Reading a minibinder interface on a Haladaptatus DUF7344 protein

The binder covers a mostly helical surface of a DUF7344 domain-containing protein from Haladaptatus. The patch mixes histidines and aliphatic side chains with charged residues, and extends onto nearby loops and a strand. Against it, the 91-residue minibinder lays a beta sheet and its connecting loops. All structures and binding effects here are computed predictions, not laboratory measurements.

Target sequence, possibly one domain of the protein: MTNSPNVSDDTTAQLDQIFDILAHNHRRHALSYLIARDDGVASITELLECVGESAPDGVTGDTDSESTKNLQLSLTHIHLPKMDAAGIIDYDTRSETAHYHETRRLEQYLALAEKIGVQG

Starting binder: SNLSVEEMGERLRKKIIEEGKKFLRTEEEGNVFVAELKPDNSIYFYVLDMESEEILFEALVSEDGKIISKKAKSEEYKEMGLNVLYKMLLR

Backbone model:
Amino acid sequence: MTNSPNVSDDTTAQLDQIFDILAHNHRRHALSYLIARDDGVASITELLECVGESAPDGVTGDTDSESTKNLQLSLTHIHLPKMDAAGIIDYDTRSETAHYHETRRLEQYLALAEKIGVQG
Amino acid sequence: SNLSVEEMGERLRKKIIEEGKKFLRTEEEGNVFVAELKPDNSIYFYVLDMESEEILFEALVSEDGKIISKKAKSEEYKEMGLNVLYKMLLR
């Protein structure tokens, strides 16, 4: 409760960044997948499969459908860069991989969102 | 200096390749602008709305810098997208 993992000059900005990151379904699904990984690492392809299977409209498979294309573009160019800018992951566009950096407060809030019934 | 469309396209492709990337990306006013290098050396350019995650404008630009195809949700998005595309080609 009183543990402040970062005593930087702008702790409020870090908290705001965490809430902003968790405010989107696809980012929550991608992070849940990364957190569950032994090394916290996943390829964009693995993340796309995870997020696509959790989509309400049931997008699946390796098809070049318009829905799959839009999800890939959003993940690649909106969501992963946003999580990287917040310091939650390292996103390497050359290797197309993401590496999660352990963030206890983010994990606590994410777990709460899952308990409240965020359907995936 | 006044660069030809072909020269601008060539510079953009070289920049993507030199950085070891598959695309260049920039953000402005809630939109993401992406220029993606395709295997045939054409450039797939598109604009994403960061909130709706919809493609507002997309264009395929040939190796010589000519626009092969384009699609936009509205005339305003087409004009915006073409302006940004030309700015990216000038870099």

Each mutant is compared with the parent, the best design up to that point.

Binder Lys21 sits in the loop before the first strand and has no lasting contact with the target. Does predicted binding go up, down or stay flat after Lys21→Arg? Up. The arginine lies near target Arg94, a pairing of like charges that hardly explains a gain. However, neighboring binder Lys22 now packs against target Glu96, its salt-bridge partner, so the benefit may come from a better-seated loop. This mutant becomes the parent.

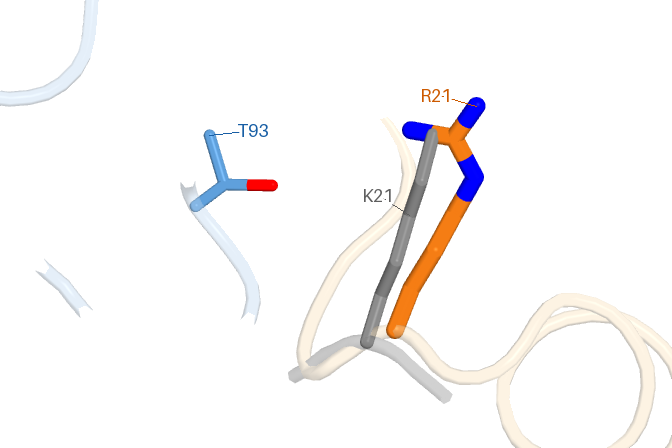
Lys21→Arg near target Thr93, with the old side chain in gray, the new one in orange and target residues in blue. The close-ups each come from a single predicted structure, whose polar contacts are dashed; the description keeps to bonds found in a majority of the models.

Binder Glu53, in the loop after the third strand, hydrogen-bonds to target His24, Ser74 and His79 and rests against Ser74. Is Glu53→Leu predicted to be a stronger binder? No, a weaker one. Leucine lies against target Ser74 and Ile78 but cannot make hydrogen bonds with its side chain, and the salt bridge from binder Lys71 to target Glu66 also goes. Nonpolar contact seems a poor exchange for this polar network.

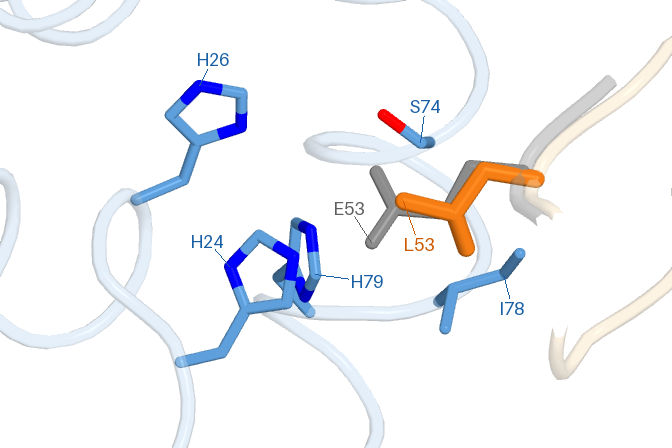
Glu53→Leu with target His24, His26, Ser74, Ile78 and His79.

On the third strand, binder Leu48 packs against target Leu73, His77 and Ile78. Should we expect Leu48→Phe to keep, gain or lose binding? It is likely to lose a great deal. The ring touches Leu73, Ser74 and Ile78 but not His77, and the binder's Lys71 bridge to target Glu66 is lost. Phenylalanine is still hydrophobic, so its bulk and rigid shape are the probable trouble.

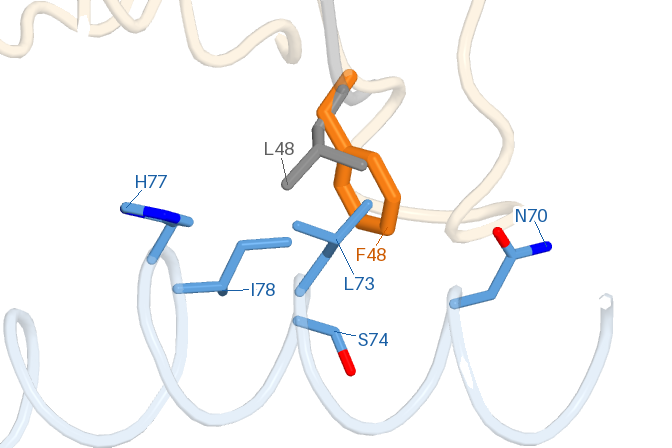
Leu48→Phe with target Asn70, Leu73, Ser74, His77 and Ile78.

Binder Met50 reaches from a loop to target Ile78. After Met50→Leu, is modelled binding up, down or flat? Down. Leucine still meets Ile78, but binder Tyr44 loses its hydrogen bond to target Lys69. The local contacts offer little explanation, though a branched side chain may settle here less easily than flexible methionine.

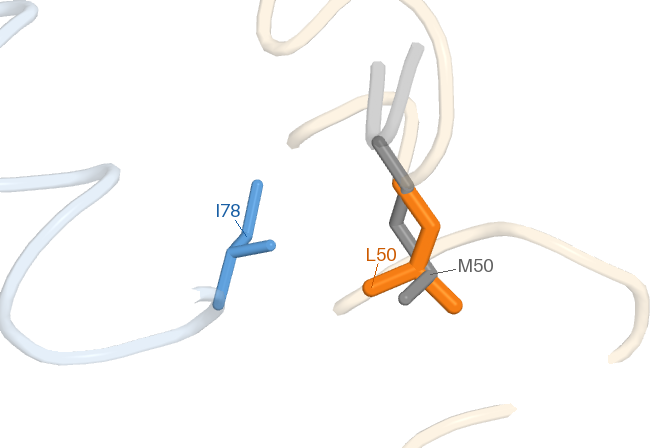
Met50→Leu beside target Ile78.

Binder Phe23, on the first strand, lies against target His77 and Thr93. Does Phe23→Leu make a stronger binder in the model? No, it makes a weaker one. Leucine only grazes His77. Binder Lys22 loses its packing and salt bridge with target Glu96, and binder Lys71 its bridge to target Glu66. The broad ring probably spans a gap that leucine cannot fill.

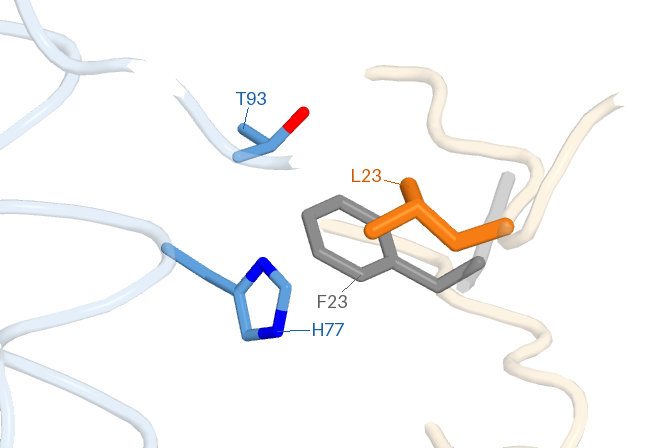
Phe23→Leu with target His77 and Thr93.

Binder Glu19, in the first helix, hydrogen-bonds through its backbone to target Arg94. Is Glu19→Ala expected to keep, gain or lose binding? It is likely to lose binding. Alanine makes only marginal contact with Arg94, and binder Lys22 stops packing on target Glu96. Alanine has the same backbone atoms, so the effect is presumably indirect, through a shifted helix end or the loss of negative charge near the target's arginine.

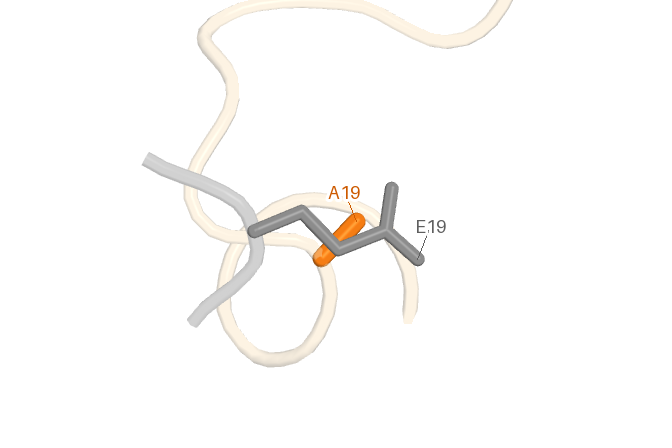
Glu19→Ala, with no target residue close enough to be drawn.

Consider again binder Glu53, with its hydrogen bonds to target His24, Ser74 and His79. Up, down or flat: where does Glu53→Gln send predicted binding? Down. Glutamine keeps the bonds to both histidines and packs on target Ser74 and Ile78, but no longer hydrogen-bonds to the serine. Since leucine also falls short, the site appears to favor a carboxylate, which is charged and accepts hydrogen bonds through both oxygens.

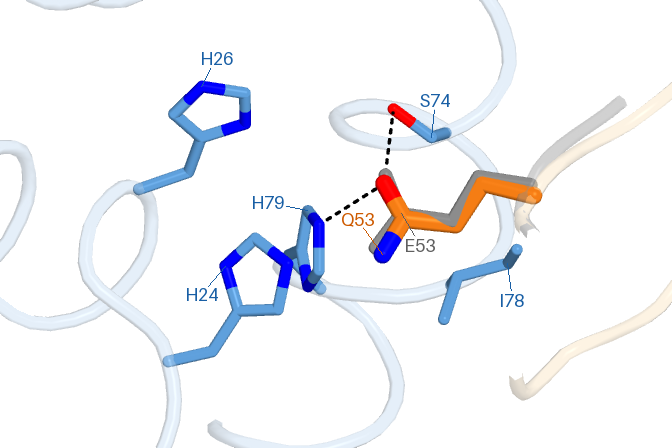
Glu53→Gln with target His24, His26, Ser74, Ile78 and His79.

Binder Tyr44, on the third strand, hydrogen-bonds to target Lys69. Is Tyr44→Phe a stronger predicted binder? No, it is expected to bind about as well, and the parent stays. Without the hydroxyl, the ring scarcely reaches Lys69. That bond seems to be worth little, perhaps because water can satisfy a surface lysine just as well.

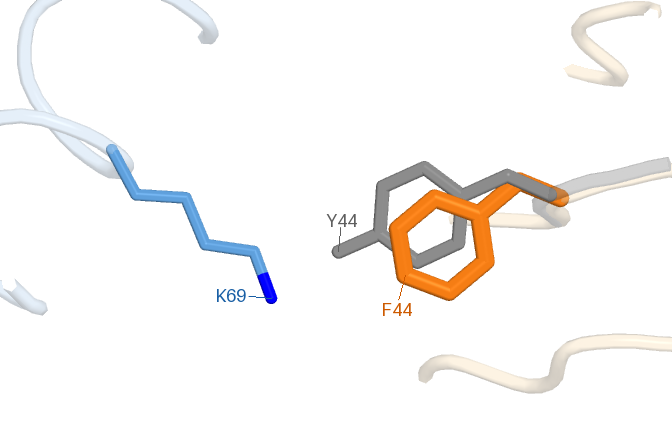
Tyr44→Phe beside target Lys69.

From the first strand, binder Arg25 hydrogen-bonds to the backbone of target His77 and packs against target Pro81. Would Arg25→Glu be expected to keep, gain or lose binding? It is likely to lose heavily. Glutamate finds a hydrogen bond to His77, but the backbone bond and the Pro81 contact are gone. A short acidic side chain cannot donate to a backbone carbonyl, which is probably what the long arginine does.

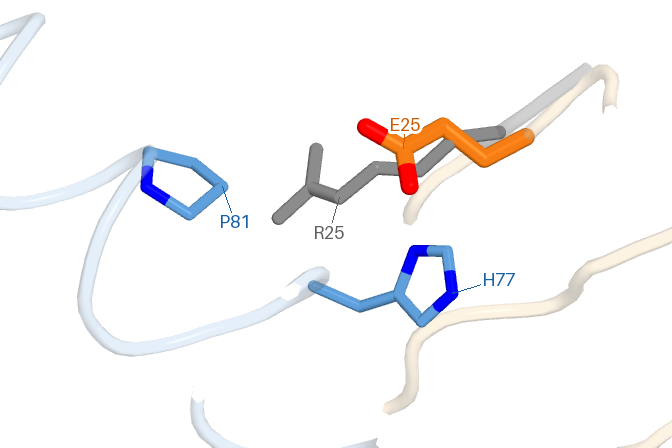
Arg25→Glu with target His77 and Pro81.

Binder Asp49, on the third strand, only brushes target Ile78. Is computed binding up, down or flat with Asp49→Gly? Flat, so the edit is not adopted. Glycine is just as marginal a neighbor to Ile78. Although it sits between binder Leu48 and Met50, this side chain apparently contributes little to the interface.

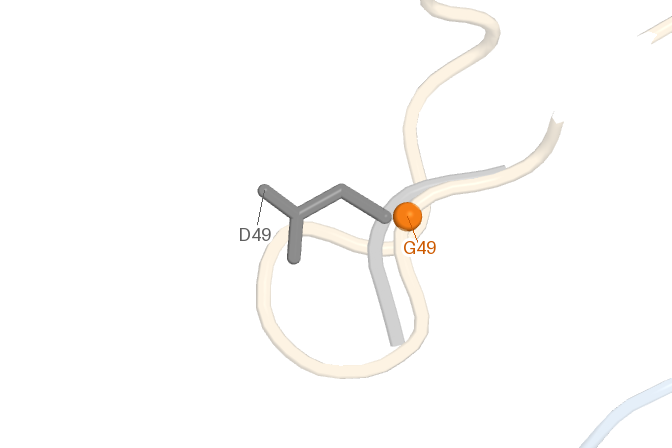
Asp49→Gly, with no target residue near enough to appear.

In the loop after the first helix, binder Gly20 makes only slight contact with target Arg94. Is Gly20→Ala modelled as a stronger binder? No, as a weaker one. Alanine holds no persistent target contact. Glycine can adopt backbone angles that other residues resist, so even a methyl group may disturb the turn that approaches Arg94.

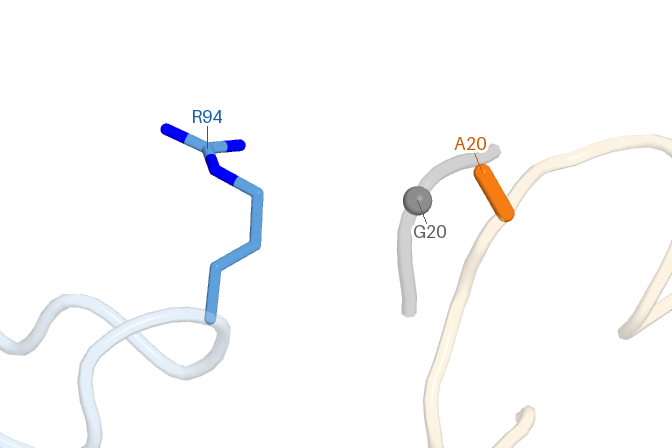
Gly20→Ala near target Arg94.

Binder Val32, on the second strand, lies just within reach of target His77 and Ile78. What should we expect of Val32→Leu: binding kept, gained or lost? Lost, by a wide margin. Leucine does pack against both residues, while binder Glu36 gains a hydrogen bond to target His77 and binder Leu48 meets target Ser74. But binder Lys22 loses its packing on target Glu96, binder Arg25 leaves target Pro81, and binder Tyr44 loses its bond to target Lys69. The longer side chain may act as a wedge, making contact locally while displacing the rest of the sheet.

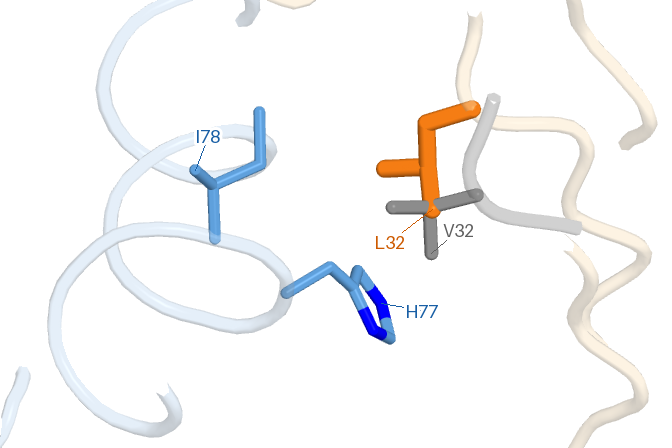
Val32→Leu with target His77 and Ile78.

Take binder Phe23 again, resting on target His77 and Thr93. Does Phe23→Ser move predicted binding up or down, or leave it flat? Down. Serine makes no lasting target contact, and binder Lys22 loses both packing and salt bridge with target Glu96. New hydrogen bonds, from binder Lys22 to the backbone of target Arg94 and from binder Glu36 to target His77, do not appear to make up for the missing ring.

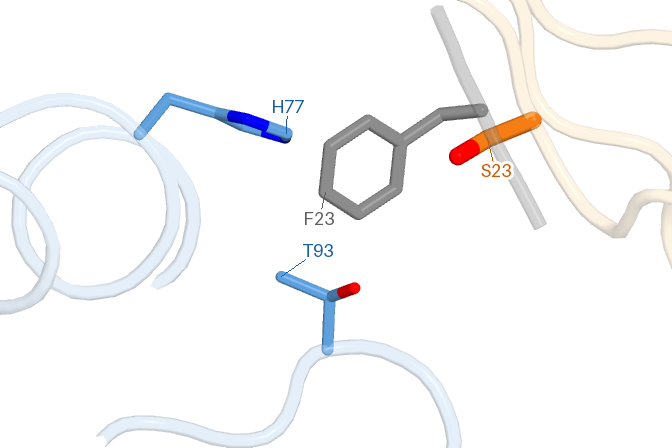
Phe23→Ser with target His77 and Thr93.

Binder Arg25 touches target Pro81 and bonds to the backbone of target His77. Is the Arg25→Lys mutant predicted to bind more strongly? No, more weakly. Lysine packs against His77 but has neither of those interactions. The binder's Lys22 packing on target Glu96 and Tyr44 bond to target Lys69 also lapse. Lysine costs less than glutamate, so positive charge may help, but arginine's reach and flat guanidinium group seem to matter too.

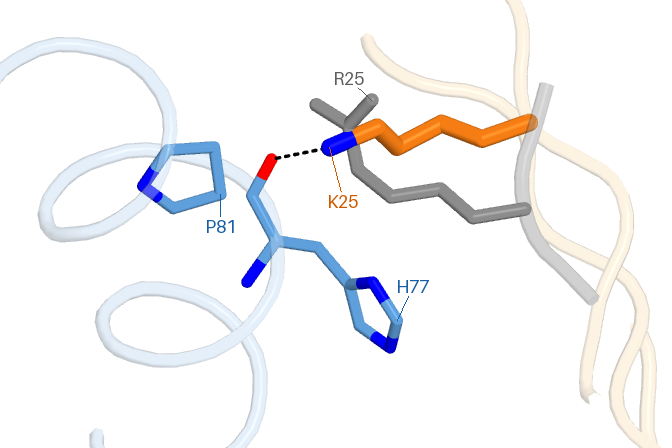
Arg25→Lys with target His77 and Pro81.

Binder Leu48 sits among target Leu73, His77 and Ile78. Is Leu48→Lys likely to keep, gain or lose binding? The predicted loss is large. The mutant has no reliably modelled placement on the target, so its contacts cannot be read. Burying a charge against this largely nonpolar patch is a plausible cause. Together with phenylalanine, it suggests that both shape and hydrophobicity count here.

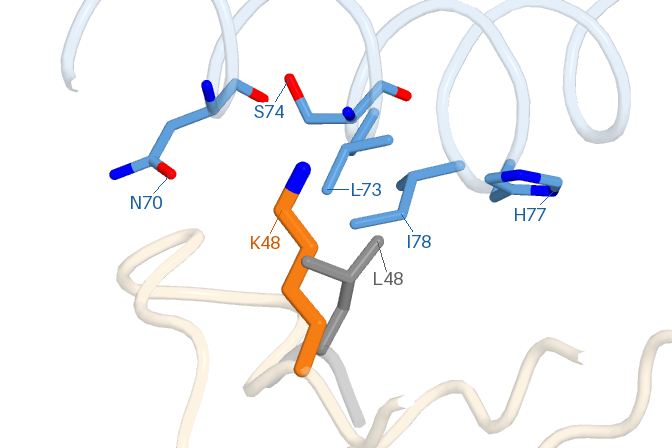
Leu48→Lys laid onto the parent's pose, with target Asn70, Leu73, Ser74, His77 and Ile78.

The ring of binder Phe23 covers target His77 and Thr93. With Phe23→Asp, is computed binding up, down or flat? Far down. Aspartate hardly reaches His77. Like leucine and serine, it gives up the ring's packing, and its steeper loss may reflect a charge that is costly to shield from water and also suits a strand poorly.

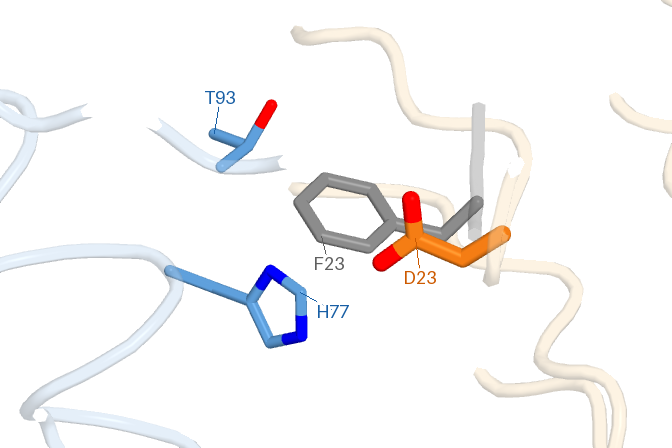
Phe23→Asp with target His77 and Thr93.

Binder Tyr44 offers its hydroxyl to target Lys69. Is Tyr44→His predicted to be a stronger binder? Yes, stronger. Histidine itself keeps no steady contact with the target. Binder Glu36 now hydrogen-bonds to and packs on target His77, while binder Tyr46 gives up both kinds of contact with it. Binder Lys22 also bonds to the backbone of target Arg94. The smaller ring may let nearby side chains settle better, but both new hydrogen bonds also appear with Phe23→Ser, so they cannot be the whole explanation. This edit is carried forward.

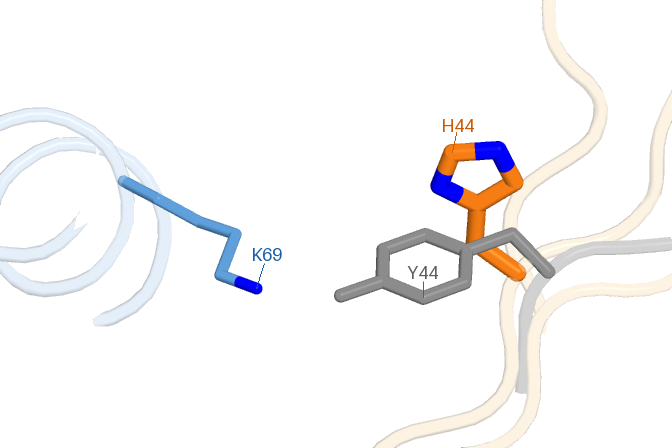
Tyr44→His near target Lys69.

The best design overall is Lys21→Arg/Tyr44→His. Its interface is modelled with confidence, and it is predicted to bind far better than the starting binder.

Final binder: SNLSVEEMGERLRKKIIEEGRKFLRTEEEGNVFVAELKPDNSIHFYVLDMESEEILFEALVSEDGKIISKKAKSEEYKEMGLNVLYKMLLR

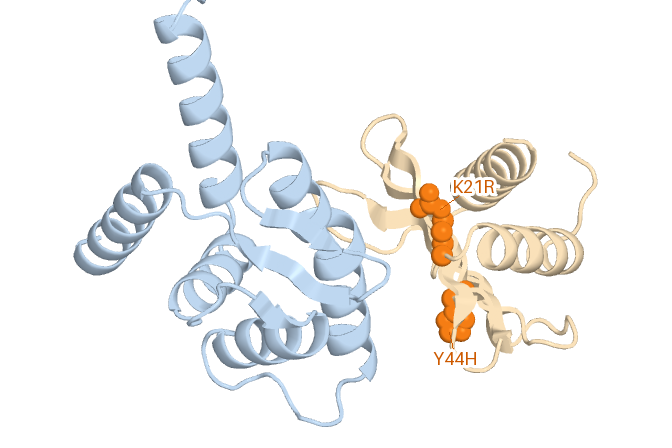
The final complex, with the target in pale blue, the binder in pale orange and the side chains that differ from the start as orange spheres.

The predictions favor a binder that fits closely around target Leu73, His77 and Ile78. In the binder, that means an aromatic ring at position 23, a leucine-sized hydrophobe at 48, methionine at 50 and compact valine at 32. Binder Val34, Tyr46 and Ile55 add packing, though no edit tests them. Around this center, the preferred polar residues are binder Arg25, reaching the backbone of target His77, and binder Glu53, bonding to target His24, Ser74 and His79. Binder Lys22, Glu58 and Lys71 form salt bridges with target Glu96, Lys69 and Glu66, respectively.

At the rim, the models favor keeping binder Glu19 and Gly20, with arginine at 21 and histidine at 44, both probably acting indirectly. The binder's Asp49 side chain and Tyr44 hydroxyl appear dispensable. The predictions weigh most heavily against extra bulk at binder positions 32 and 48, lysine at 48, and acidic side chains at 23 and 25.